An aspartate on a helix of the phage gp6-like head-tail connector protein from Ligilactobacillus lies at the centre of the site considered here, where both chains of an antibody Fv meet it. Every structure and every binding outcome described below is computed, and none is measured.

Target sequence: MANLADLKLSLRLDGDTDDALLKGYLATAESYIKNAVAEDAPDDFWTRVDVNDLANTATLALAATYYNNRQVVTTTTVNPIDLTLSAIIGTLRGKYSRYQEEASADG

Starting design: VH: EVQLLESGGGLVQPGGSLRLSCAASGFTFDDYEMSWVRQAPGKGLEWVSSILVSGGITYYADSVKGRFTISRDNSKNTLYLQMNSLRAEDTAVYYCARVPSERRWGGSHLDVWGQGTTVTVSS VL: QAVLTQPASLSASPGASASLTCTLRSGINVVKYYIYWYQQKPGSPPQYLLRYLSDSMKQQGSGVPSRFSGSKDASANAGILLISGLQSEDEADYYCMILHIFARVFGGGTKLTVL

Numbering runs sequentially along each chain, not by an antibody scheme, and residues with no heavy-chain or light-chain label belong to the target. The central aspartate, D44, forms hydrogen bonds with heavy-chain S108 and light-chain Y36. In the starting design, the light chain also covers the neighbouring P42 and D43, while CDR-H3 reaches a second helical stretch at Y99, E102 and A103.

With heavy-chain W105Y in place, predicted binding falls. The CDR-H3 tryptophan lies against D44, Y99 and A103 and makes a backbone hydrogen bond to E102. The smaller ring may cover this surface less well, but the variant cannot be placed reliably, so its contacts are unknown. The starting design remains the running best.

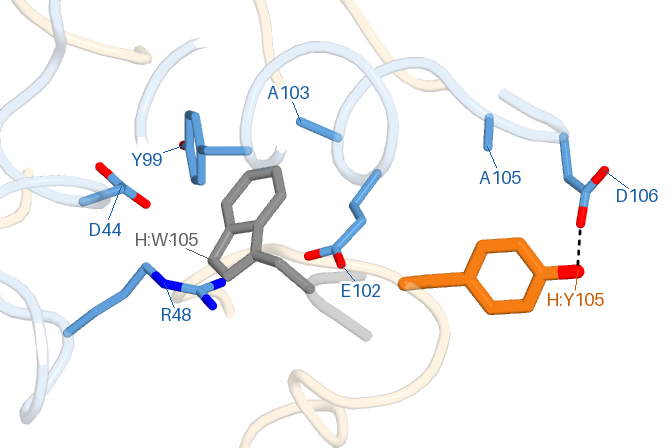
Heavy-chain W105Y near target D44, R48, Y99, E102 and A103, with the old side chain in gray, the new one in orange and target residues in blue. Throughout, dashed lines are the polar contacts of just the one model drawn; the text counts only contacts that most of the models share.

Against the running best, heavy-chain S108E is predicted to be far weaker. The CDR-H3 serine hydrogen-bonds to D44, and the glutamate variant has no dependable pose. A longer, negatively charged side chain would plausibly crowd and repel the aspartate.

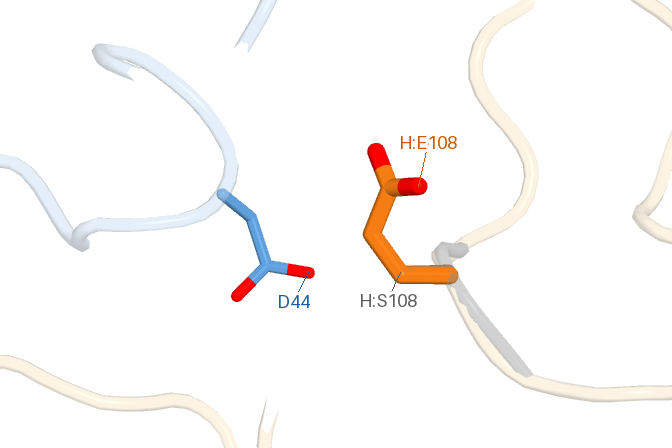
Heavy-chain S108E beside target D44, with the variant laid onto the earlier design's pose.

The light-chain I101S variant is expected to bind more tightly than the running best, and is carried forward. This CDR-L3 position hydrogen-bonds to D43 through its backbone both before and after, so the contacts do not explain the gain. A small polar side chain may simply suit the acidic surroundings better than a branched hydrocarbon.

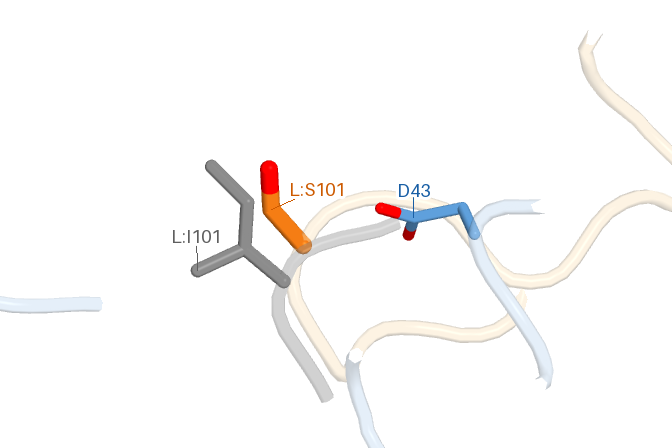
Light-chain I101S beside target D43.

The computed effect of light-chain S101K is strongly unfavorable. No trustworthy pose shows whether the backbone bond to D43 survives. Although lysine might seem a natural partner for an aspartate, the three residues tried here suggest that small size matters more than complementary charge.

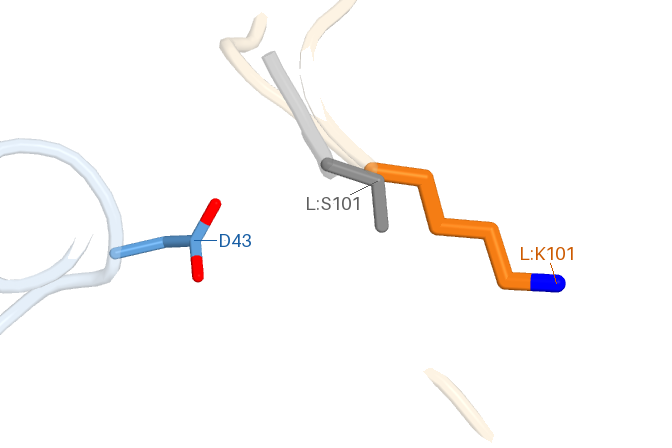
Light-chain S101K beside target D43, superimposed on the earlier design's pose.

With light-chain L53H installed, the antibody is predicted to be a superior binder, and becomes the running best. In CDR-L2, histidine keeps the leucine's contact with P42 and adds a hydrogen bond to the backbone of D40. Nearby, light-chain V31 now meets D40 and light-chain M57 meets P42. The imidazole probably helps by combining a flat face for the proline with a polar edge that leucine lacks.

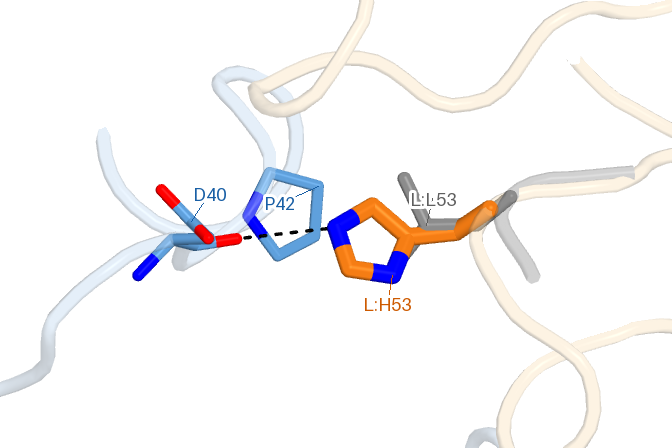
Light-chain L53H with target D40 and P42.

Light-chain F102H reduces modelled target engagement relative to the running best. The CDR-L3 phenylalanine spans T47 and N52, whereas histidine reaches only T47. Heavy-chain W105 also loses contact with R48, and light-chain L99 with T47. The smaller, more polar ring appears to fill this patch less completely.

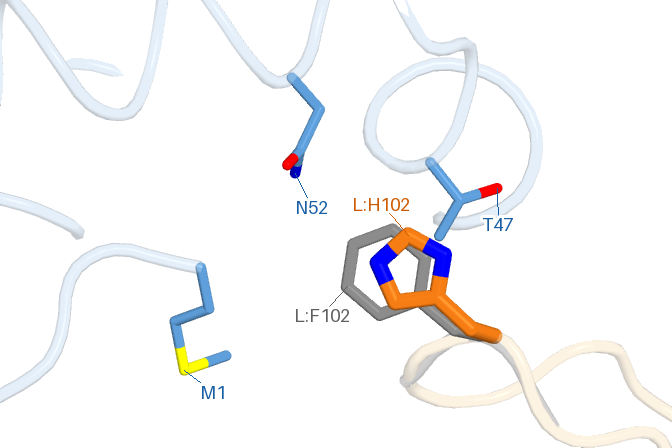
Light-chain F102H with target M1, T47 and N52.

With light-chain F102I in place, predicted binding falls sharply. Isoleucine only grazes T47, and the disturbance extends into CDR-L1: light-chain V31 leaves D40, light-chain Y33 leaves D43, and light-chain K32 loses its main-chain hydrogen bond with D43. Taken with the histidine result, this suggests that a broad aromatic ring here helps seat the light chain, and that hydrophobicity alone is insufficient.

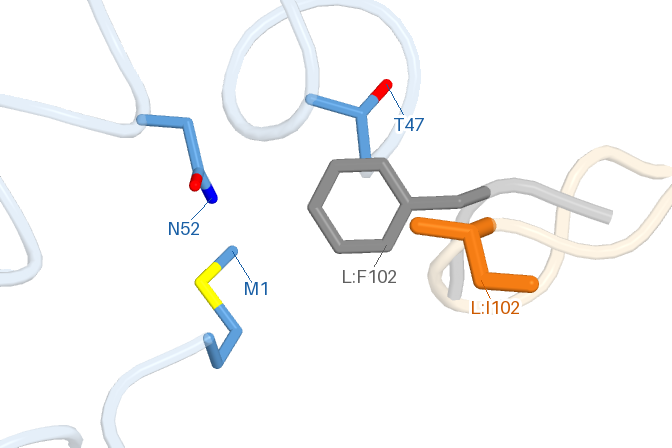
Light-chain F102I with target M1, T47 and N52.

Compared with the running best, light-chain L99R is computed to be weaker. The CDR-L3 leucine rests against D44 and T47, and arginine retains only D44, without forming a salt bridge. A compact nonpolar side chain seems to fit this space better than a long, charged one.

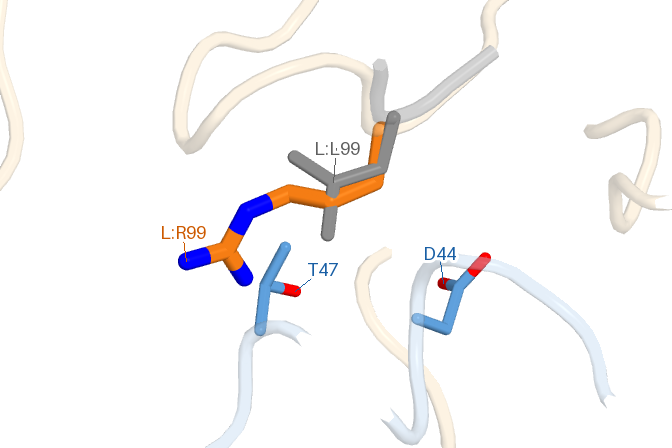
Light-chain L99R with target D44 and T47.

The light-chain Y34F variant is predicted to bind more tightly than the running best, and replaces it. The CDR-L1 ring still lies against P42 and D44, and now also reaches Y99 and A103, although light-chain M57 parts from P42. Removing the hydroxyl may let the ring settle between the two stretches of the target without the cost of burying a polar tip.

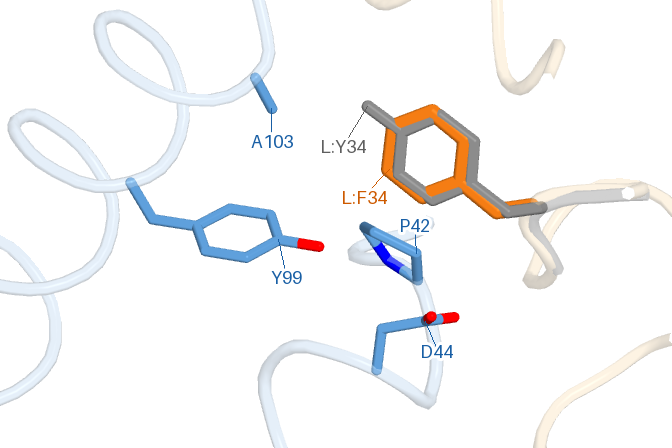
Light-chain Y34F among target P42, D44, Y99 and A103.

The modelled effect of light-chain F34H is about neutral, so phenylalanine stays. Histidine holds P42 and D44 but exchanges the packing against Y99 and A103 for a hydrogen bond to Y99. Light-chain R51 gains a hydrogen bond to the A103 backbone, and light-chain M57 returns to P42. These gains plausibly offset the lost packing.

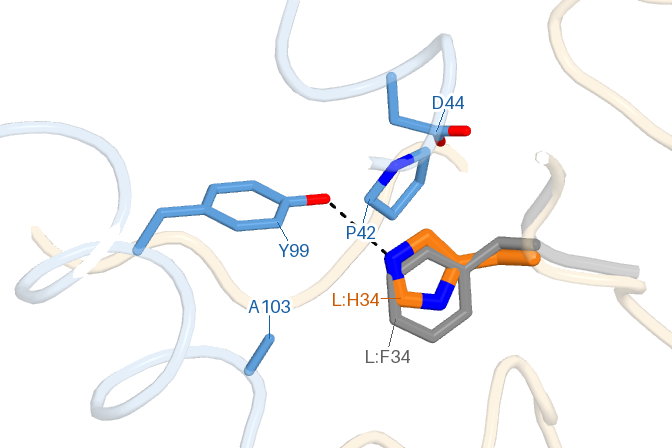
Light-chain F34H among target P42, D44, Y99 and A103.

With light-chain M57S installed, the antibody is expected to be an inferior binder. The CDR-L2 methionine extends across Y99, Q100 and A103, while serine scarcely reaches A103. Light-chain F34 loses its contact with A103 as well. Length and nonpolar surface are probably needed to cover this helix.

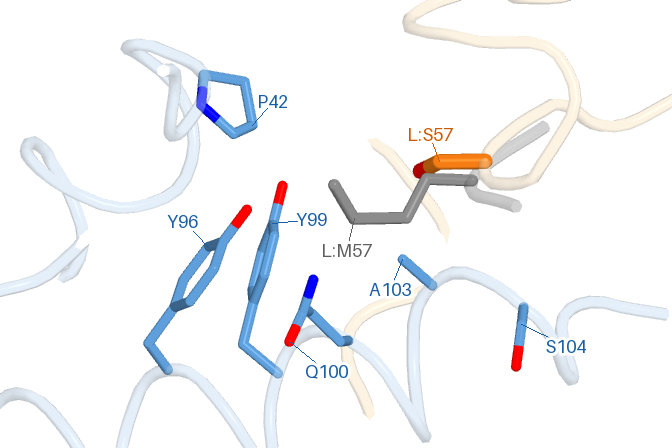
Light-chain M57S near target P42, Y96, Y99, Q100, A103 and S104.

Light-chain F34V lowers predicted engagement relative to the running best. Valine keeps P42 and D44 but falls short of Y99 and A103. CDR-H3 contacts also change: heavy-chain W105 leaves D44 and R48, hydrogen-bonds to Y99 and takes over the packing against E102 from heavy-chain R104. A short, branched side chain apparently cannot stand in for a ring here.

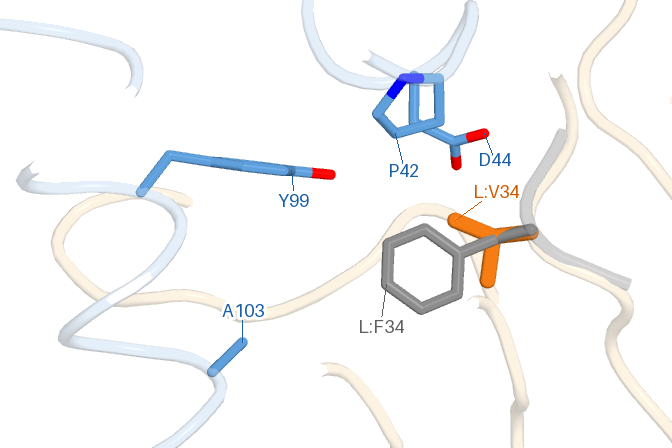
Light-chain F34V among target P42, D44, Y99 and A103.

With heavy-chain S108G in place, computed binding falls. Glycine has no hydroxyl to offer D44, and the hydrogen bond disappears. Heavy-chain W105 separates from D44 and R48, and heavy-chain R104 from E102. New light-chain contacts with P42, A103 and S104 do not appear to compensate. Together with the glutamate result, this points to a need for a small hydrogen-bond donor.

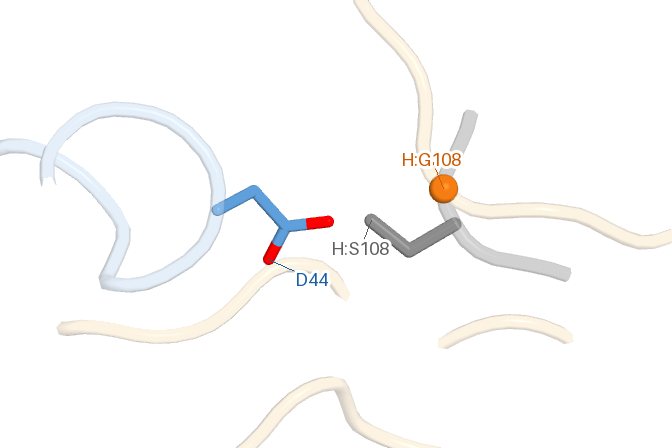
Heavy-chain S108G beside target D44.

Against the running best, light-chain V31Y is predicted to be equivalent, and is not retained. The CDR-L1 valine rests on D40, which tyrosine merely brushes, but light-chain H53 gains packing against the same residue. One contact may substitute for the other.

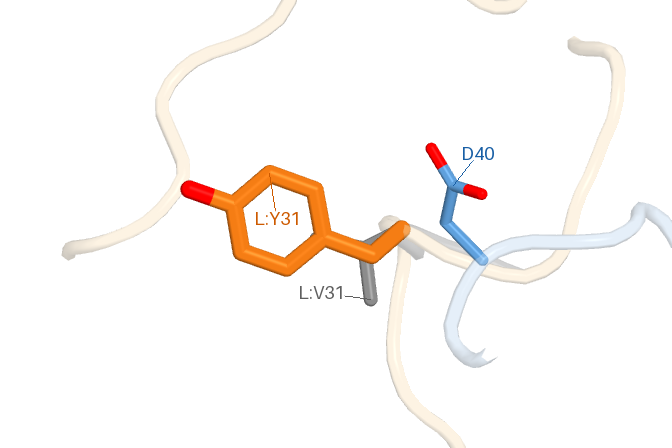
Light-chain V31Y beside target D40.

The light-chain S56P variant is expected to bind about as tightly as the running best, which stays unchanged. The CDR-L2 serine only skims A103, S104 and A105, and proline skims S104 alone. Light-chain L99 loses T47, but the mutated position itself seems to have little to lose.

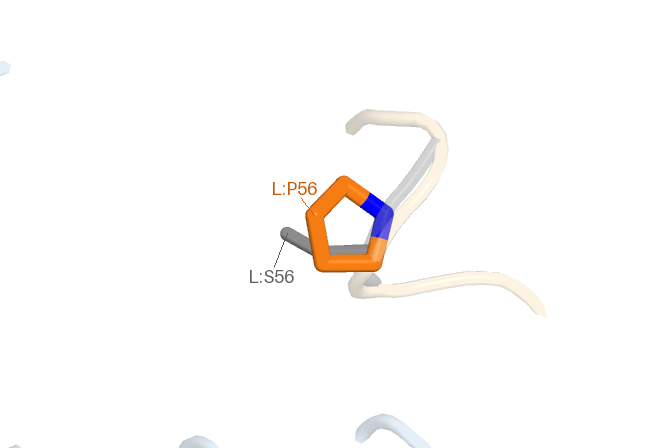
Light-chain S56P, with no target residue close enough to be drawn.

On the present running best, heavy-chain W105Y has a roughly neutral predicted effect, and is not adopted. Tyrosine keeps R48, Y99 and the backbone bond to E102, but trades packing against D44 and A103 for R98 and E102. It adds a hydrogen bond to D50 and a main-chain bond with A103. Elsewhere, contacts form along the target's C-terminal end, while heavy-chain R104, light-chain M57 and light-chain L99 lose packing. The same mutation was unfavorable in the starting design, so its cost appears to depend on the accompanying light chain, though no single mutation can be credited.

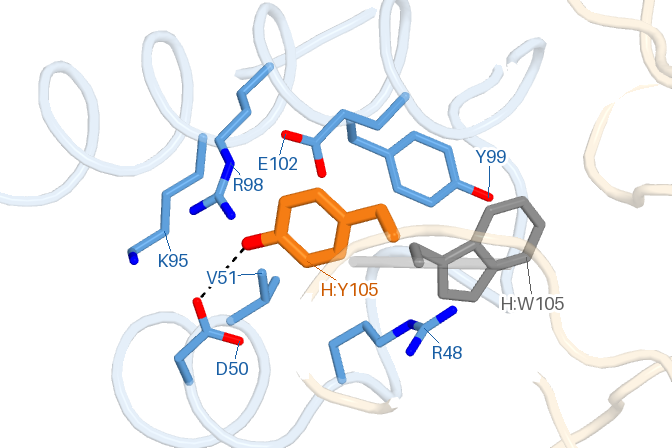
Heavy-chain W105Y near target R48, D50, R98, Y99 and E102.

The best design overall carries light-chain Y34F/L53H/I101S with an unchanged heavy chain. It is predicted to bind far better than the starting design, and its interface is modelled with confidence.

Final design: VH: EVQLLESGGGLVQPGGSLRLSCAASGFTFDDYEMSWVRQAPGKGLEWVSSILVSGGITYYADSVKGRFTISRDNSKNTLYLQMNSLRAEDTAVYYCARVPSERRWGGSHLDVWGQGTTVTVSS VL: QAVLTQPASLSASPGASASLTCTLRSGINVVKYFIYWYQQKPGSPPQYLLRYHSDSMKQQGSGVPSRFSGSKDASANAGILLISGLQSEDEADYYCMILHSFARVFGGGTKLTVL

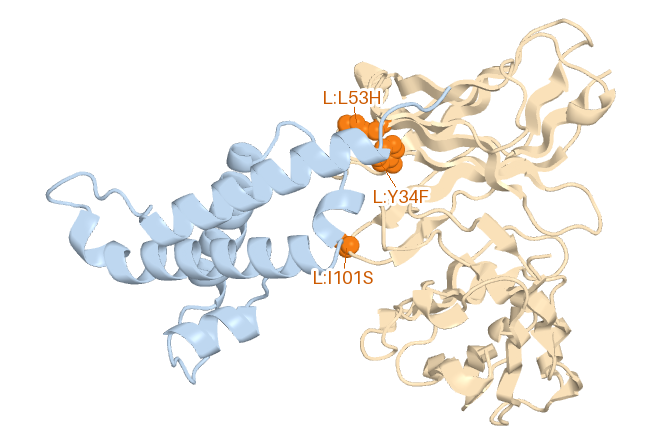
The whole final complex, with the target in pale blue, the binder in pale orange and the side chains that differ from the start as orange spheres.

The predictions favor a binder that surrounds D44 with uncharged side chains: hydroxyl donors at heavy-chain 108 and light-chain 36, leucine at light-chain 99, and a large aromatic at heavy-chain 105, where tyrosine matches tryptophan only in the later background. Light-chain 34 does best with phenylalanine or histidine, rings that link P42 and D44 to Y99. Around this core, the models prefer histidine at light-chain 53 for P42 and the D40 backbone, methionine at light-chain 57 for the Y99 helix, phenylalanine at light-chain 102 for T47 and N52, and a small serine at light-chain 101, whose backbone holds D43. Light-chain 31 and 56 tolerate the changes tried. The predictions disfavor shrinking the side chains that span neighbouring target residues to valine, serine or isoleucine, removing the heavy-chain hydroxyl that meets D44, and placing long, charged residues beside D43 and D44, even when the charge looks complementary.